User: Which surface of the target does this minibinder cover, starting from these sequences?

Target, an archaeal MazG NTP pyrophosphohydrolase putative catalytic core domain-containing protein: MTDRARGVDDWMAHSGQQGLTDEGTPNGSWETMMCRVARFHHKHDFANPVNNGHDMGYRLALMLEELGELASAITKGKPKEEAAEELADVFILTLGNALAMKVDLEAEFHKKMDRIMTREAKRGNLGIRVTEYTGTD

Starting binder: MSFFELLAAYFSSSSSGDRKELKREMKETLEEMAKELRAALEMSGNKKGLEKLEKAEKTIDDV

A model of the two together, with the target as the first chain:
């Protein structure tokens, strides 16, 4: 679990060891996406404290800005492609947060999905019971 | 409920939803998050974070 709680340098090294590049590698794997974001952070030296690129207060402000852009694209009825770009920006920022925090986000994603799939089943059953079962709801 | 859970619920349930209502609820959620983040950044003295948040607040106003 901690072996994937990597920062920029560790993901860059992993990418080289696995032969992962921006070219010819299918998108869609956690490793590929993390390596691409790590290369982006490396290119701009975001981990350097003078750039604030890994300060989480700064990154949370960036997240809010992108969420605002996504919301605006949706509420103003912009083309689907434009909204998809804003959604991708939010996702890239999220992967970058994992680098800044040195968190194993893939593991946390799966842990969370396991938990919410259990809750989703209970909520669905509860709604069904409310319409038919008793009168206590 | 997290912002992302709220967003998913509105998109999954709102095929005929009122765009005005969606806009209002999303904007209010973002405003609440910005208010909480501003308080945290002020308490920690994070000046560069506050400068970036100011831009985010203007974007939220335009939602």
């Amino acid at each position: 679990m901690t072996d994937r709680a990597r920062g920029v340098d560790d993901w860059m090294a992993h990418s080289g060891q696995q032969g992962l590049t921006d070219e010819g590698t299918p998108n869609g794997s956690w490793e590929t996406m993390m390596c691409r974001v790590a290369r982006f952070h490396h290119k701009h030296d975001f981990a350097n404290p003078v750039n604030n690129g890994h300060d989480m207060g700064y990154r949370l402000a960036l997240m809010l800005e992108e969420l605002g852009e996504l919301a605006s694209a949706i509420t103003k009825g912009k083309p689907k492609e434009e909204a998809a770009e804003e959604l991708a920006d939010v996702f890239i920022l999220t992967l970058g947060n994992a680098l800044a925090m040195k968190v194993d986000l893939e593991a946390e994603f799966h842990k969370k999905m396991d938990r919410i799939m259990t809750r989703e089943a209970k909520r669905g059953n509860l709604g069904i019971r409310v319409t038919e079962y008793t009168g206590t709801d | 409920m997290s912002f992302f859970e709220l967003l998913a619920a509105y998109f999954s349930s709102s095929s005929s939803g009122d765009r005005k209502e969606l806009k209002r609820e999303m904007k209010e959620t973002l405003e609440e998050m910005a208010k909480e983040l501003r308080a945290a950044l002020e308490m920690s003295g994070n000046k560069k974070g506050l400068e970036k948040l100011e831009k985010a607040e203007k974007t939220i106003d335009d939602v």

Model: It covers a mostly helical stretch, roughly target N52 to K76, where leucines and small residues lie beside charged ones such as D55 and E65. Every structure and binding outcome here is computed rather than measured. Each design is compared with the baseline, the best so far.

User: How does binding shift, if at all, with L22I/L30A?

Model: It is predicted to shift downward, with no reliable pose. Binder L22 has no steady contact, while L30 grazes target L64, L67, G68 and A71. Alanine may leave a gap there, but the mutations aren't separated.

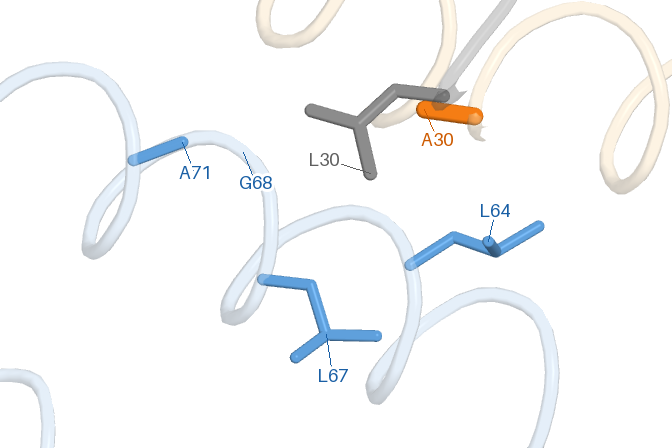
L30A by target L64, L67, G68 and A71, with the old side chain gray, the new orange and target residues blue. Dashes in these pictures mark polar contacts in a single prediction; the text follows the consensus of the predictions, so the two can differ.

User: Suppose K23E/L30V were introduced. What would happen?

Model: Probably little change in predicted binding, so the baseline stays. Binder residue 23 rests on target T75 with either charge, and V30 still brushes target L64 and L67.

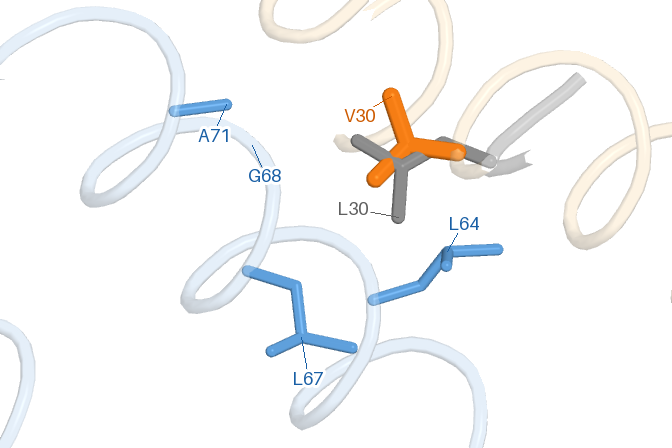
L30V by target L64, L67, G68 and A71.

User: Statement: Y10F would impair recognition of the target. True?

Model: Not true; predicted recognition improves, making this the baseline. The binder's tyrosine has no steady contact, whereas phenylalanine packs against target I74 and T75. Losing the hydroxyl probably lets the ring settle on this largely nonpolar patch.

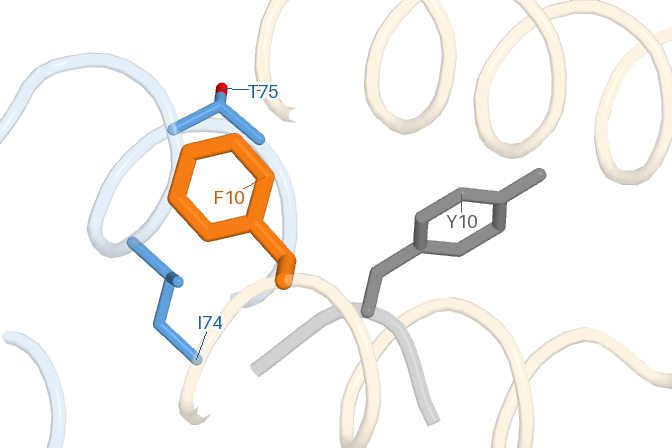
Y10F by target I74 and T75, with the old binder overlaid on the new pose.

User: Does F11I/K48F/T59V bind more tightly or more loosely than the baseline?

Model: More tightly, by prediction, and all three carry forward. Binder I11 only grazes target I74, where phenylalanine packed. F48 keeps the lysine's contact with target N52 but loses its hydrogen bond to the target V50 backbone. V59 covers target G68 and E69 as threonine did, and binder L53 gains target A61. Greasier side chains at 48 and 59 may help, though no mutation is isolated.

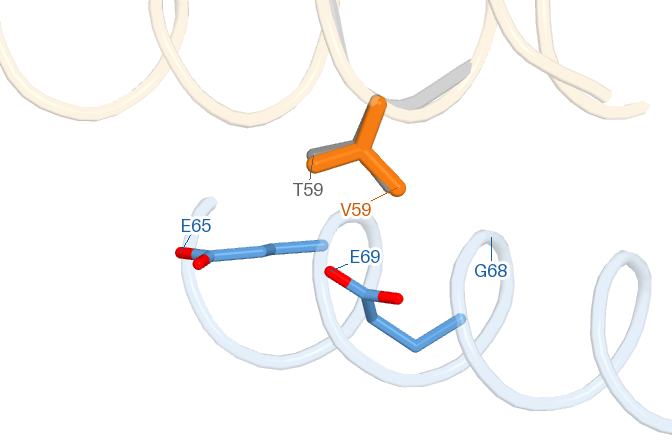
T59V by target E65, G68 and E69.

User: Where does L7F land relative to the baseline?

Model: Below it in the predictions. Binder L7 nestles against target L70 and I74, while phenylalanine makes no steady contact, although binder M26 gains target A71. The ring probably fits this spot poorly.

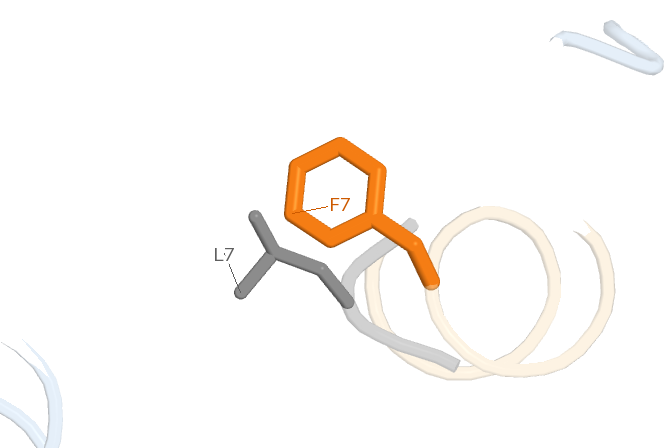
L7F, with the old binder overlaid on the new pose and no target residue near enough to draw.

User: Would F4L/M33G/F48Y be preferred for engaging the target?

Model: No, the baseline is predicted to bind far better, and this design has no dependable pose. Binder F4, M33 and F48 ordinarily meet target L67, L64 and N52, respectively. Glycine removes a nonpolar side chain and tends to destabilize helices, making it a plausible but unproven culprit.

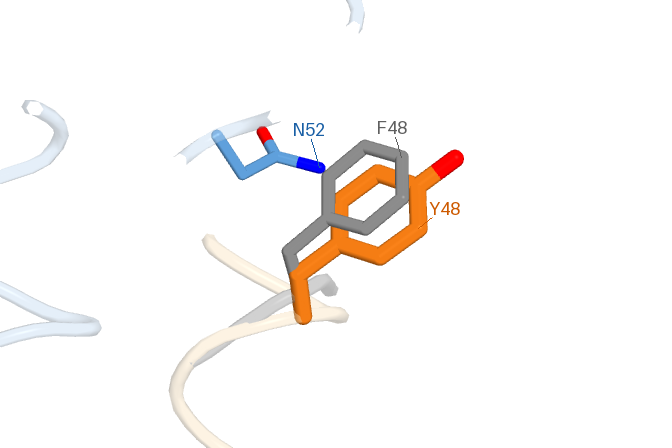
F48Y by target N52.

User: Which way does binding move with S2E/K52D/L53A?

Model: Downward, as modelled. Binder K52 lies against target Y58, A61 and L62 and forms a salt bridge with E65. Aspartate keeps only Y58 and brings negative charge near E65, probably causing repulsion; binder K55 loses its bridge to that glutamate too. Binder A53 merely grazes target A61, where leucine packed, and the previously uninvolved position 2 brushes target R129.

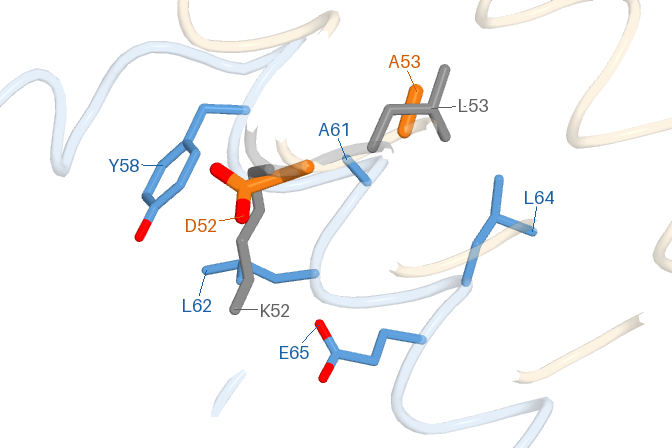
K52D/L53A by target Y58, A61, L62, L64 and E65.

User: What if G49A/K52Q were introduced?

Model: Predicted binding improves, and both join the baseline. Binder A49 packs against target G57 and Y58, where glycine made only glancing contact; alanine also favors helices. Q52 retains the lysine's packing and hydrogen-bonds to target E65 instead of forming a salt bridge. Either could supply the gain, which comes despite binder L53 losing target A61 and binder K55 losing E65.

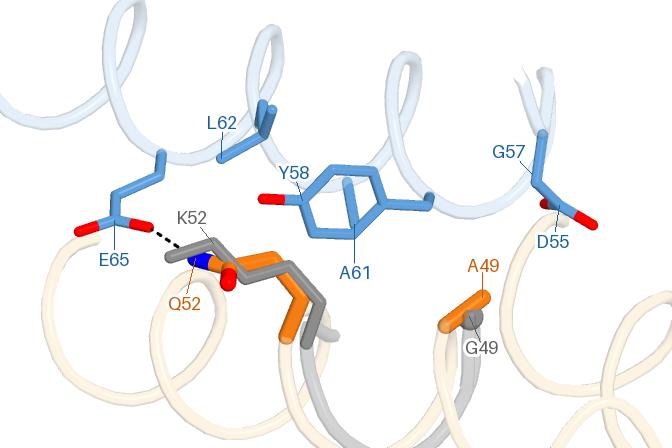
G49A/K52Q by target D55, G57, Y58, A61, L62 and E65.

User: I11F/L30F would impair recognition. True?

Model: True, predicted recognition suffers greatly. Binder F30 adds target A71 to the leucine's L67 contact, but residue 11 leaves target I74, binder F4 leaves L67 and binder L37 leaves L64. The starting binder accommodates F11, so I suspect the bulk at 30 disturbs the fit.

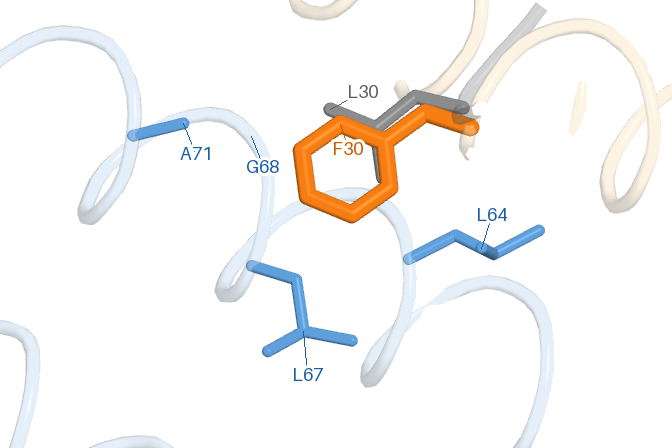
L30F by target L64, L67, G68 and A71.

User: Is A8S/S12A/S14D tighter or looser than the baseline?

Model: Tighter in the predictions, so it becomes the baseline. None of these binder positions steadily touches the target before or after, so contacts don't explain the gain.

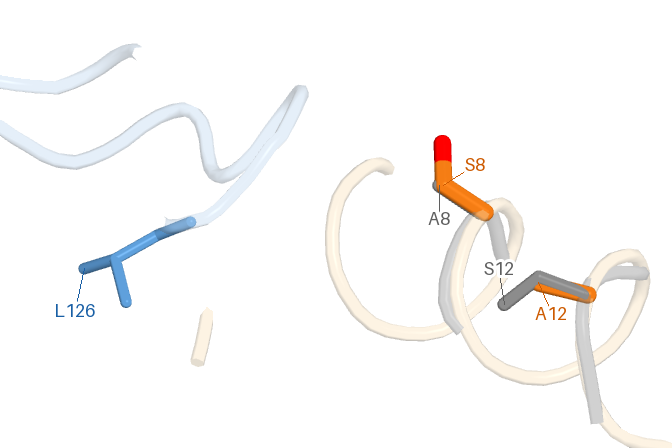
A8S/S12A with target L126.

User: Where does L7E/F48Q/A56H land?

Model: Far below the baseline in predicted binding, without a trustworthy pose. In the baseline, binder L7 meets target L70 and I74, F48 meets N52 and Y58, and A56 meets L64 and E65. Burying a charge, losing a ring and crowding alanine's space could each hurt.

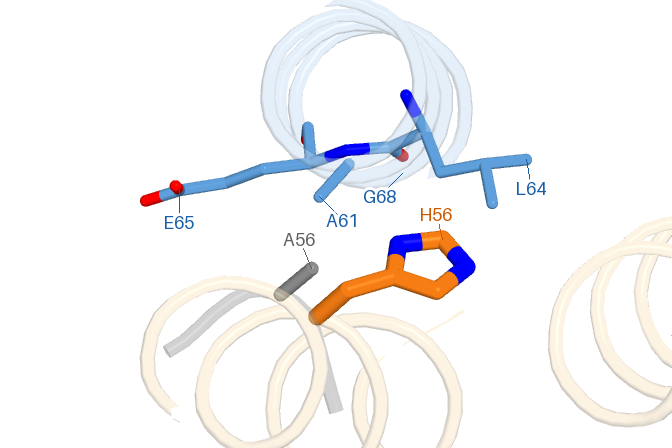
A56H by target A61, L64, E65 and G68.

User: Would F10K be preferred over the baseline?

Model: No, the baseline is expected to bind much better. Lysine keeps target I74 but loses T75. Binder F4 and L7 lose their packing on target L67, L70 and I74, although binder M26 and I60 gain target A71 and L64. The nonpolar ring seems to seat the whole first helix.

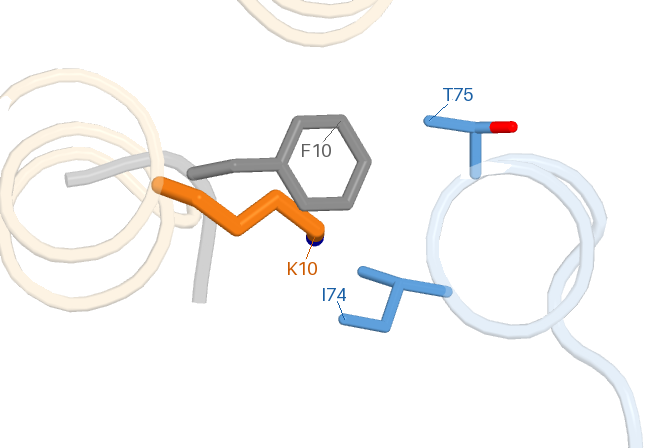
F10K by target I74 and T75.

User: How does binding shift with F10Q/M26S/Q52M?

Model: Sharply downward in the predictions. Binder Q10 loses target I74 and T75, and S26 loses T75. M52 keeps the glutamine's packing but cannot replace its hydrogen bond to target E65. The pose moves, with binder F3 leaving target L67 and A71, and L7 leaving L70. A polar residue at 10 is again suspect, though not isolated here.

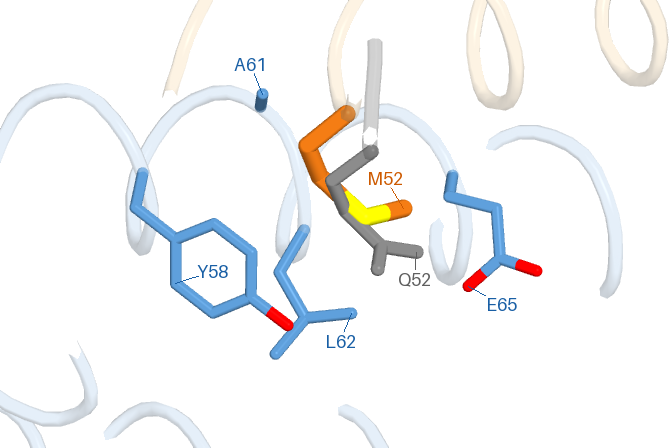
Q52M by target Y58, A61, L62 and E65.

User: Suppose the binder carried L30W/Q52F/V59N. What then?

Model: Predicted binding weakens greatly. Binder W30 moves from target L67 to L64, hydrogen-bonding to its backbone. F52 still packs but loses the hydrogen bond to target E65, while N59 gains one and abandons G68 and E69. Binder L7, M26 and A56 lose target L70, T75 and L64, respectively. The new bonds apparently cannot offset the disrupted packing.

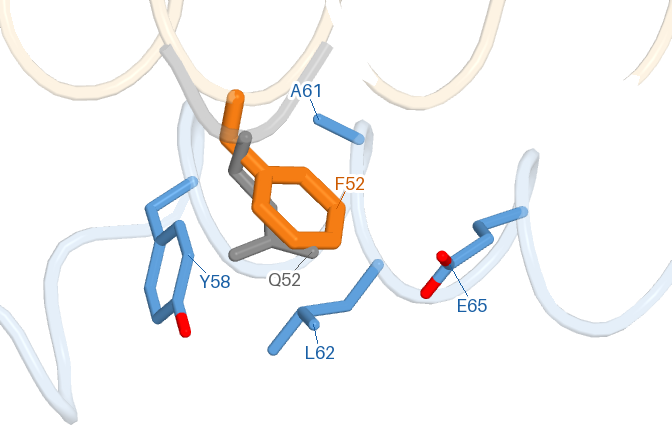
Q52F by target Y58, A61, L62 and E65.

User: Is it true that E5Y/L37I/F48Y would impair recognition?

Model: Yes, severely, according to the predictions. Binder Y5 newly reaches target L126 and R129, and Y48 keeps N52 and Y58. But binder L37 packs against target L60, A61 and L64, whereas isoleucine only skims the two leucines. Its different branching may be responsible, although Y48 appears in another much weaker design and cannot be cleared.

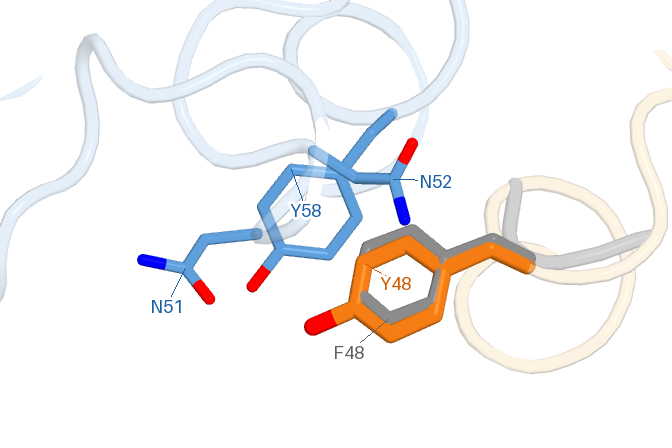
F48Y by target N51, N52 and Y58.

User: Does A49R bind more tightly or more loosely?

Model: More loosely, as computed. Arginine keeps target G57 and Y58 and adds a salt bridge to D55, but binder N46 loses its hydrogen bond to D55 and binder M26 loses target T75. The long side chain probably displaces existing contacts.

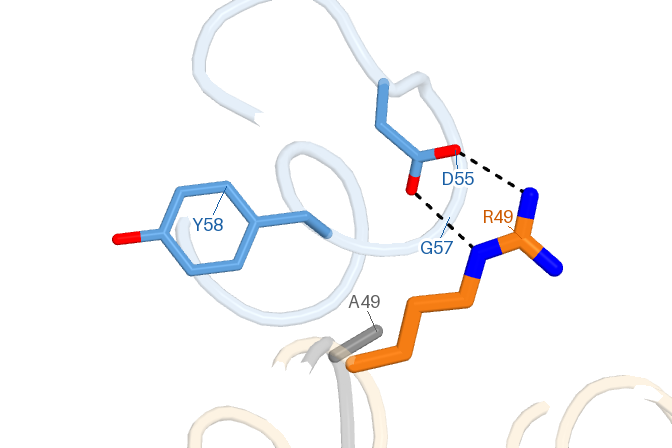
A49R by target D55, G57 and Y58.

User: Which design is best overall?

Model: The one carrying A8S/Y10F/F11I/S12A/S14D/K48F/G49A/K52Q/T59V. It is predicted to bind far better than the start, with a confidently modelled interface.

Its sequence: MSFFELLSAFIASDSSGDRKELKREMKETLEEMAKELRAALEMSGNKFALEQLEKAEKVIDDV

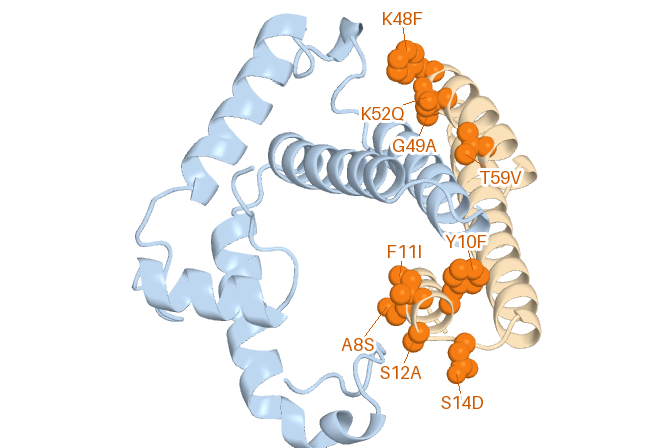
The final complex, with the target pale blue, the binder pale orange and side chains that differ from the start as orange spheres.

User: What does this target want from a binder?

Model: The predictions favor close nonpolar packing along its helix. The clearest preferences, from single mutations, are binder F10 against target I74 and T75, and L7 against L70 and I74. Around them, binder F3, F4, I11 and M26 cover target L67 through T75, while M33, L37 and L41 cover G57 through L64. Binder position 30 seems to suit leucine or valine.

Evidence from combined mutations favors binder F48 at target N52 and Y58, a small alanine at 49 and at 56, valine at 59 over target G68 and E69, and glutamine at 52 to pack while hydrogen-bonding to target E65. At the ends, binder N46 bonds to target D55 and binder D62 to target K76, though neither is varied.

The predictions argue against lysine or tyrosine at binder position 10, phenylalanine at 7 and arginine at 49, and more tentatively against aromatics at 30, isoleucine at 37 and negative charge beside target E65. Above all, avoid adding a salt bridge or hydrogen bond at the cost of existing packing.